Designing an antibody Fv against a DUF4265 domain-containing protein

The starting design is an antibody Fv that sits across strands, loops and a helix of its target, a DUF4265 domain-containing protein from Actinomycetes. All structures and binding outcomes here are computed, and none is an experimental finding.

Target: MTAESRDVPNALLQRLVGDRMYSVEFVLNDYVQLRFDGPPGGSPVTLNSYVWPTVDCGERVWHEADLGYADALRRLVPGTVGSTSEDTGAGIQIFLDTGSVTIHPKLEEVHVEIAEIMGFADGSWTVWRPAEGSFDDLA

Starting design: VH: QVQLVQSGAEVKKPGASVKVSCKASGYTFEDYYLHWVRQAPGQGLEWMGRIRVELPIPKYAPRLQDRVTMTRDTSTSTVYMELSSLRSEDTAVYYCARLPEEESSYWGQGTTVTVSS VL: DVVMTQSPLSLPVTLGQPASISCKSSQSLLKSGGYTSLNWFQQRPGQSPRRLIYEVSNRDSGVPDRFSGSGSGTDFTLKISRVEAEDVGVYYCMQTVGDLRTFGQGTRLEIK

Predicted complex (target, then binder):
Amino acid sequence: MTAESRDVPNALLQRLVGDRMYSVEFVLNDYVQLRFDGPPGGSPVTLNSYVWPTVDCGERVWHEADLGYADALRRLVPGTVGSTSEDTGAGIQIFLDTGSVTIHPKLEEVHVEIAEIMGFADGSWTVWRPAEGSFDDLA
Amino acid sequence: QVQLVQSGAEVKKPGASVKVSCKASGYTFEDYYLHWVRQAPGQGLEWMGRIRVELPIPKYAPRLQDRVTMTRDTSTSTVYMELSSLRSEDTAVYYCARLPEEESSYWGQGTTVTVSS
Amino acid sequence: DVVMTQSPLSLPVTLGQPASISCKSSQSLLKSGGYTSLNWFQQRPGQSPRRLIYEVSNRDSGVPDRFSGSGSGTDFTLKISRVEAEDVGVYYCMQTVGDLRTFGQGTRLEIK
């Protein structure tokens, strides 16, 4: 046991392992939508980030305000999910062979929900909110 | 101008720990990974791990992961590498490095750690 | 674990002549987006290492154009078109696929 971890297990995020992140969409300059496909014939899974994620690309971290942020996101696509994590203090992370995406806002950046994942074949979905679960540090 | 300045040489006994620092300047500390690489006398380079400074998130070489800890202090722009349960084969020069793609790379000057009885 | 194998391990070269160093990986270094994660480093005697090349063929700033990198998949080459006295040292390849990094054993370049 990592004695420092008290988060809910990342049961839904880890379903993405092995899937391909095939699309990144800037929606109304308001949020980012990430889309994943897996087995042929299945529906894509969608992860909406209602805050600007940070991007690890090229051994550097890119923030939304950085010149080149959109280029960094584009370079992640397509990317194969190698692992995921969900930890208080580190947020939601998706590790691709092309880099990684991290959703861990500051409290002042959150106006509604933080993120939402949906589209699993069994109908599963969840929403991440400040002051609960993996974002308990944002109270 | 980017600089990585490491702490001074250390002499340690087997079984002790050593903590080497790497102070960064000239760039936005939180935006980059820092790597640790060591080199035993007359030997090649061995990657020890890297740390994503922002969160921080270390990743370690599997061979060392039970003995190495990497941390950072954003208020001093400093990364630390601590190696425990030292053995004579840990005698090496230890380097920190910033290795971004599409930008200049930089290395610290190296820190000699000698483990002897 | 990705194993990186360099050859030759010792490379004596005449000044002004070309040099070629091979690096082979135990698995493909190609990532999903089409990028290949292979870097080259130089270490001159008594100095810290420096990166020469990232992503197979891109020279770091300040690296002379006599250094070039090529290759794909599992086979990579560093070439020096005209070796100069300052090129003496040990050259390392390093893979950067995923979270881990692995250096090759090094190739010692010496002037005959």

Numbering is sequential along each chain. Binder residues carry VH or VL, and unlabelled residues belong to the target.

VH Y33 lies against D56 and E59, while VH H35, VH R50 and VL R101 also engage E59. VH Y32 rests on R60, which pairs with VH D31 and VH E103. On the helix, R75 forms salt bridges with VH E101, VH E102 and VL E55.

1. Problem: VH I57 grazes Q93, VL K31 grazes D97 and T98, and VL G33 brushes P78 and T98. Could VH I57T, VL K31R and VL G33I together tighten the hold? Solution: No, the predicted hold stays similar, and the start remains the current lead. The pose shifts, VH T57 has no stable partner, and VL I33 only skims R74. VL R31 brings its positive charge near R75, which may offset any gain.

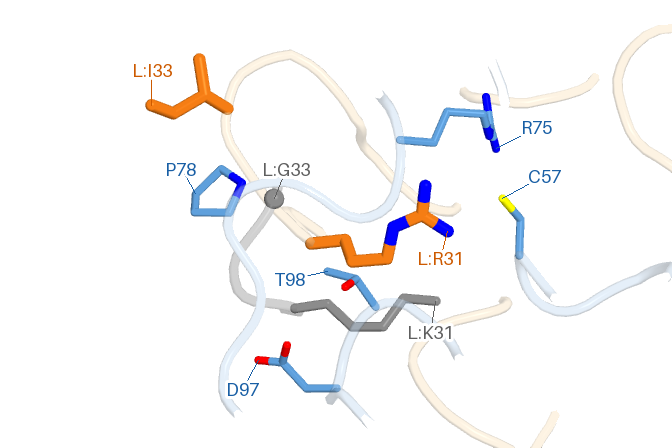
VL K31R and VL G33I, with old side chains gray, new ones orange, and target residues including R75, P78 and T98 blue. Each close-up shows one of several predicted models, with close polar atoms joined by dashes; the text follows the consensus of the predictions, so the two can differ.

2. Problem: Could VH I57T alone, replacing the side chain that grazes Q93, weaken the interaction? Solution: Unlikely; it is predicted to strengthen it, and this candidate becomes the current lead. VH T57 makes no lasting contact. G58 passes from VH E101 to VH Y33 and VH R50, and VH E101 loses its bridge to R75. These contacts do not explain the gain, but the earlier VL replacements apparently masked it.

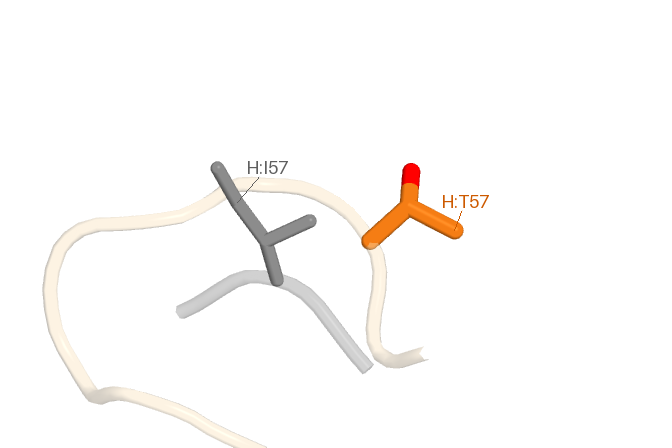
VH I57T, with the old binder laid onto the new pose and no target residue close enough to draw.

3. Problem: VH E103 forms a salt bridge with R60. Is VH E103Q likely to make the binder stickier? Solution: No, predicted binding is about unchanged, so the glutamate stays. The neutral glutamine hardly reaches R60, suggesting that this bridge contributes little.

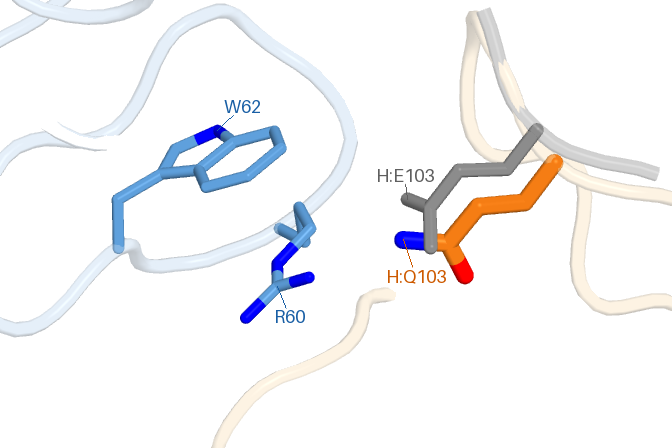
VH E103Q beside R60 and W62.

4. Problem: VH D31 hydrogen-bonds to H63, pairs backbones with V61, and sits near the like-charged D66. VH D31Y: keep or toss? Solution: Toss; computed binding worsens. Tyrosine retains the backbone bond, lies against H63 and D66, and hydrogen-bonds to D66. Losing the aspartate's bond to H63 may cost more than these additions return.

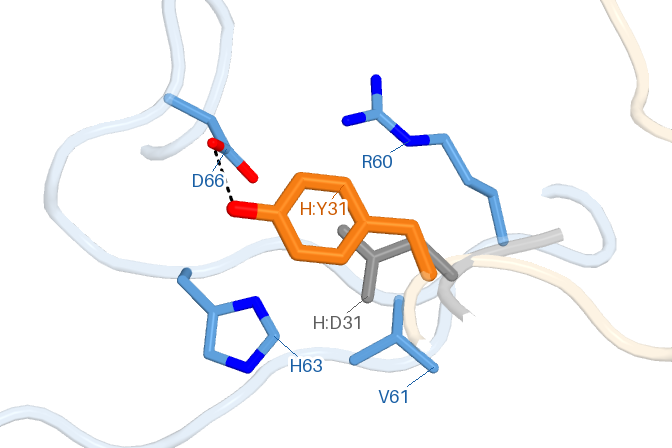
VH D31Y with V61, H63 and D66.

5. Problem: VH Y32 rests against R60 and hydrogen-bonds to it. Could VH Y32F give a tighter hold? Solution: No, the modelled hold stays similar, and tyrosine remains. Phenylalanine preserves the packing without the hydrogen bond, so the hydroxyl seems dispensable. VH R50 also loses its bridge to E59.

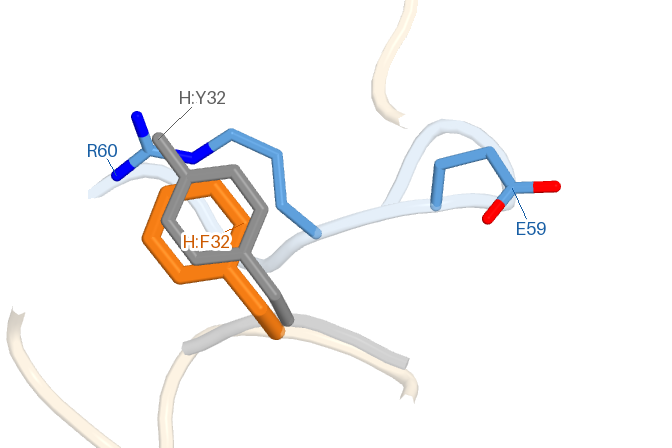
VH Y32F beside E59 and R60.

6. Problem: VL Y35 leans on R75. Could VL Y35W weaken the interaction? Solution: Unlikely; it is expected to stay similar, and the current lead stands. Tryptophan also leans on R75, and its larger ring apparently finds nothing more to grip.

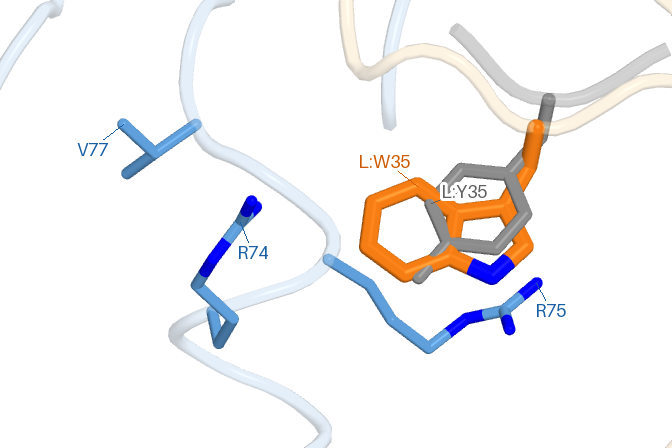
VL Y35W with R74, R75 and V77.

7. Problem: VH Y33 hydrogen-bonds to D56, covers G58 and E59, and pairs backbones with E59. Is VH Y33E likely to make the binder stickier? Solution: No, it is predicted to be far less sticky and is dropped. The glutamate lands near D56 and E59, and the pose shifts. Lost ring packing and repulsion among the acids probably both matter.

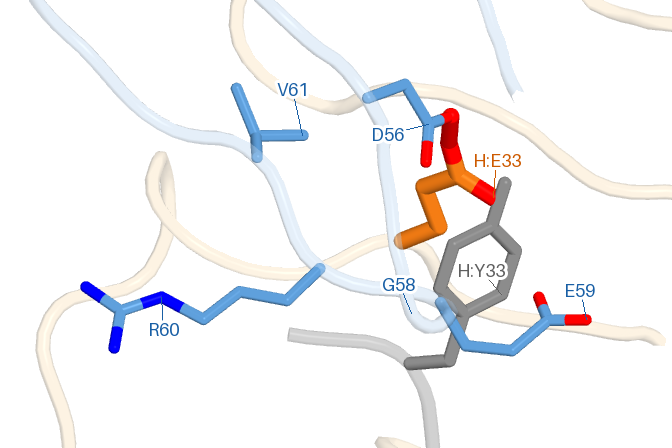
VH Y33E with D56, G58 and E59.

8. Problem: VH E101 sits near another acid, E59. VH E101D: keep or toss? Solution: Either, since predicted binding is essentially unaffected; the current lead retains glutamate. The shorter aspartate bridges to R75, which may gain little from another acidic partner.

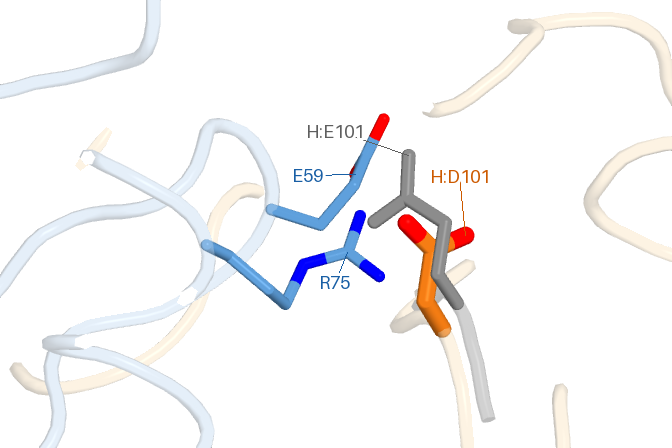
VH E101D with E59 and R75.

9. Problem: VL L100 has no persistent contact with the target. Could VL L100V tighten the hold? Solution: No, the computed hold stays similar, and leucine stays. Valine finds no partner either, which probably explains the indifference.

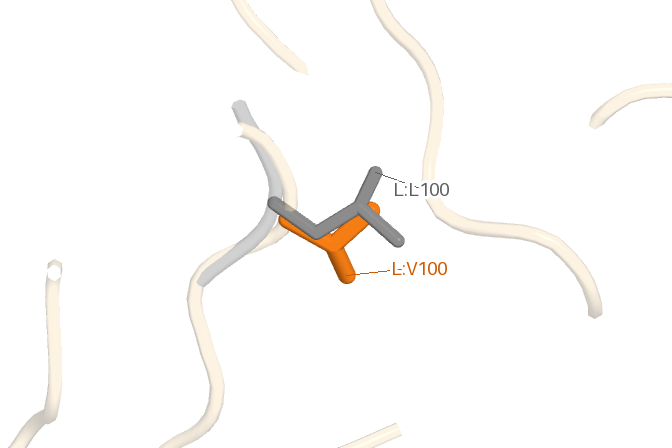
VL L100V, with no target residue near enough to draw.

10. Problem: VH D31 bonds to V61 and H63, VH Y33 engages D56, G58 and E59, and VL E55 bridges to R75. Could VH D31M, VH Y33A and VL E55W together weaken the interaction? Solution: Yes, the prediction is weaker binding, and they are discarded. The backbone bonds survive, VH A33 still touches E59, and VL W55 lies against R75. The lost side-chain bonds to H63, D56 and R75 could each contribute, so no single replacement can be blamed.

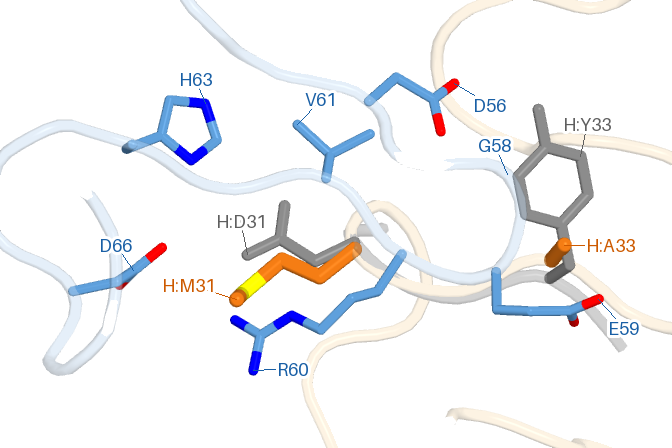
VH D31M and VH Y33A with D56, E59, V61 and H63.

11. Problem: VH Y32 holds R60, VL S32 hydrogen-bonds to D97, and VL R101 bridges to E59. Are VH Y32N, VL S32K and VL R101D likely to make the binder stickier? Solution: No, it is predicted to be far less sticky, so none is kept. No reliable pose emerges from which to read contacts. Removing a ring from R60 and facing E59 with an acid are plausible causes, though neither is isolated.

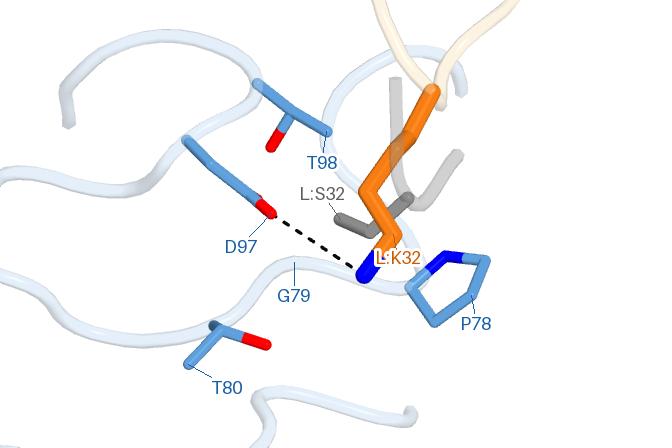
VL S32K with T80, D97 and T98.

12. Problem: VH Y32 holds R60, VH Y33 engages D56, G58 and E59, and VH R52 bridges to D56 while touching V61. VH Y32D, VH Y33W and VH R52K: keep or toss? Solution: Toss; modelled binding worsens greatly. The binder cannot be placed with confidence, perhaps because the partners of several neighbouring target residues change at once.

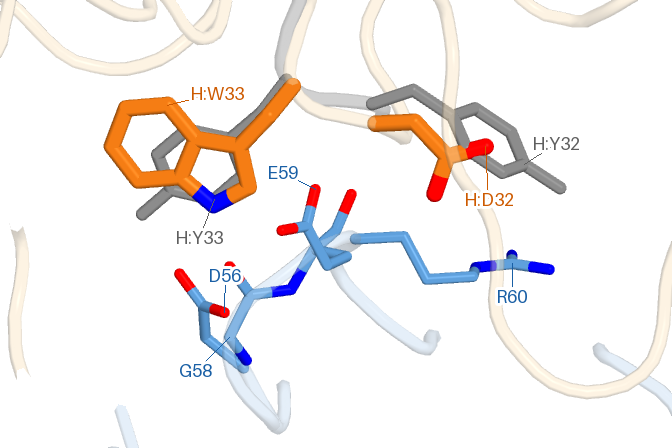
VH Y33W and VH Y32D laid onto the earlier design's pose, with D56, E59 and R60.

13. Problem: VH L99 only brushes E59. Could VH L99K give a tighter hold? Solution: No, the predicted hold is far looser, and leucine stays. The pose becomes uncertain, so contacts offer no explanation. Lysine might pair with E59 in principle, but its charge may instead disturb packing at the base of CDR-H3.

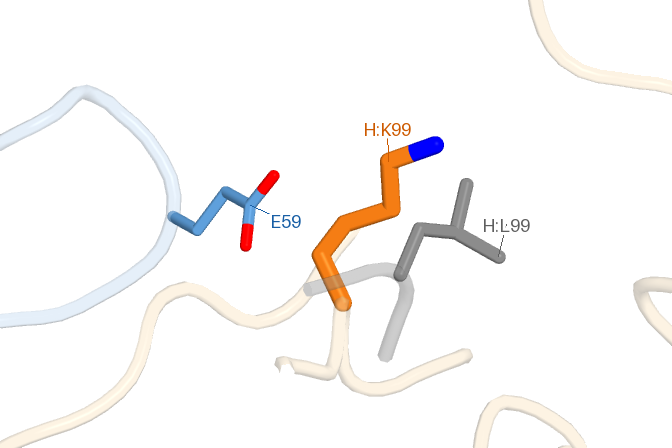
VH L99K near E59.

14. Problem: VL G33 pairs backbones with P78, VL Y35 leans on R75, and VL E55 bridges to R75. Could VL G33Y, VL Y35D and VL E55N weaken the interaction? Solution: Unlikely; it is expected to stay similar, and the current lead stands. VL Y33 rests on P78, while VL D35 and VL N55 disengage. VH E101 regains G58 and its bridge to R75, which may compensate.

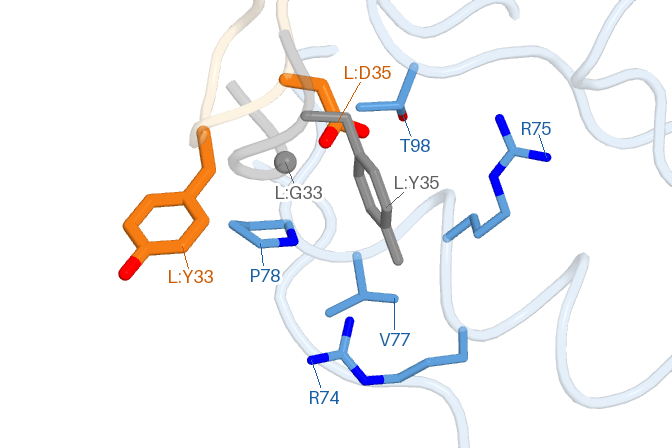
VL G33Y and VL Y35D with R75, P78 and T98.

15. Problem: VH Y32 offers R60 both a ring and a hydrogen bond. Is VH Y32L likely to make the binder stickier? Solution: No, it is computed to be far less sticky and is set aside. No dependable pose remains. Since phenylalanine is tolerated, this position probably needs a flat aromatic face against the arginine, which leucine cannot supply.

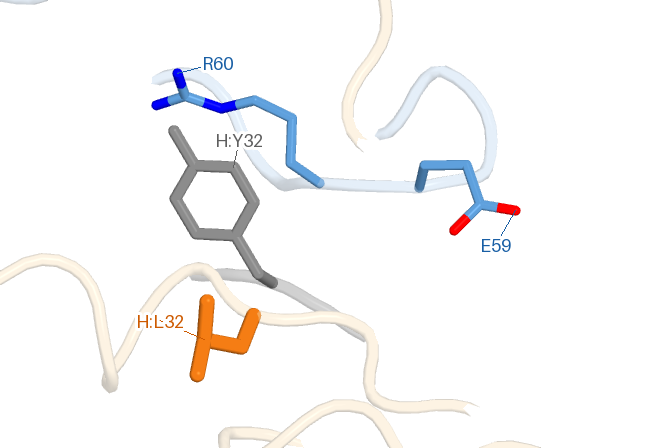
VH Y32L laid onto the earlier design's pose, with E59 and R60.

16. Problem: VL G33 has no side chain and bonds to P78 through its backbone. VL G33N: keep or toss? Solution: Keep; predicted binding improves, making this candidate the current lead. Asparagine preserves that bond, adds one to the backbone of R75, and settles against T98, as does VL K31. G58 also returns to VH E101. A small amide probably suits this site because it can bond to exposed backbone.

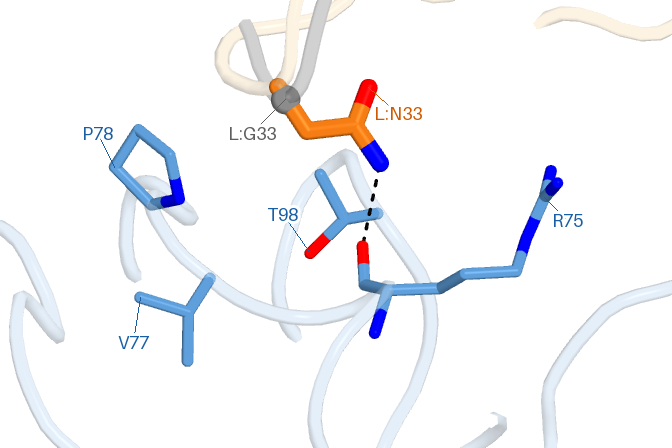
VL G33N with R75, P78 and T98.

17. Problem: VH R52 bridges to D56 and touches V61, VH L55 grazes Q93, and VH P56 has no stable partner. Could VH R52Q, VH L55R and VH P56N tighten the hold? Solution: Yes, the predicted hold is tighter, and all three join the current lead. VH R55 takes over the bridge to D56 and both touches and hydrogen-bonds to T102. VH Q52 hydrogen-bonds to D56, while VH N56 stays free. This fuller engagement may outweigh losses elsewhere, including the bridge from VH R50 to E59, but the credit belongs to the group.

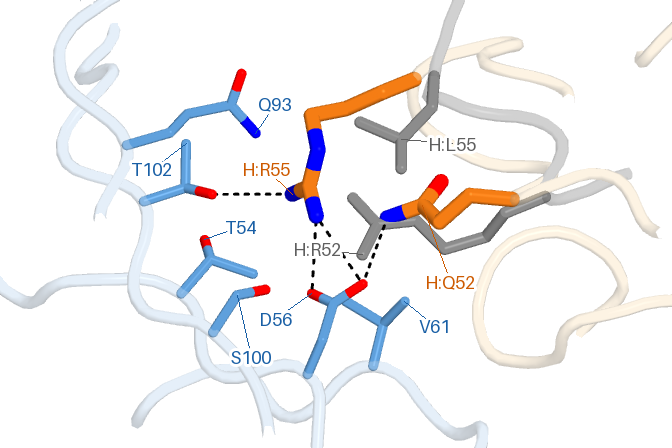
VH L55R and VH R52Q with D56, V61 and T102.

The best design carries VH R52Q, VH L55R, VH P56N, VH I57T and VL G33N. It is predicted to bind far better than the start, with a confidently modelled interface.

Final design: VH: QVQLVQSGAEVKKPGASVKVSCKASGYTFEDYYLHWVRQAPGQGLEWMGRIQVERNTPKYAPRLQDRVTMTRDTSTSTVYMELSSLRSEDTAVYYCARLPEEESSYWGQGTTVTVSS VL: DVVMTQSPLSLPVTLGQPASISCKSSQSLLKSNGYTSLNWFQQRPGQSPRRLIYEVSNRDSGVPDRFSGSGSGTDFTLKISRVEAEDVGVYYCMQTVGDLRTFGQGTRLEIK

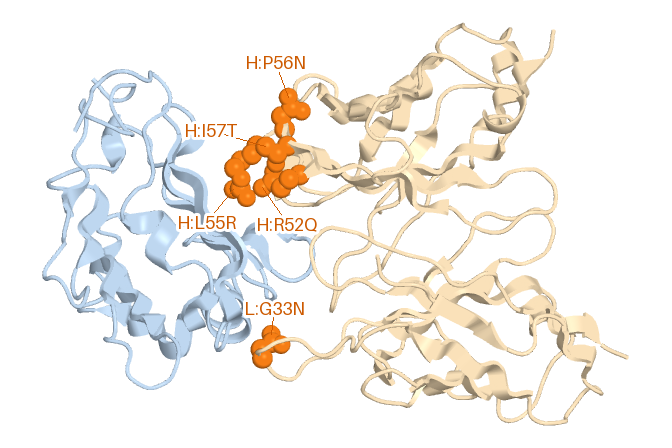
The final complex, with the target pale blue, the binder pale orange, and side chains that differ from the start as orange spheres.

What does this target want from a binder? The predictions favor an interface centred on the stretch from D56 to V61, with an aromatic ring at VH 32 against R60 and tyrosine at VH 33 against D56 and E59. VH H35 and VL R101 also hold E59, and aspartate fares better than tyrosine at VH 31. Around this core, they favor glutamine, arginine and asparagine together at VH 52, 55 and 56, threonine at VH 57, and a small amide at VL 33. R75 keeps acidic partners, though these seem partly interchangeable.

The predictions argue against losing the ring at VH 32, putting an acid at VH 33, or placing lysine at VH 99. They also caution against assuming that a larger ring or another salt bridge will help.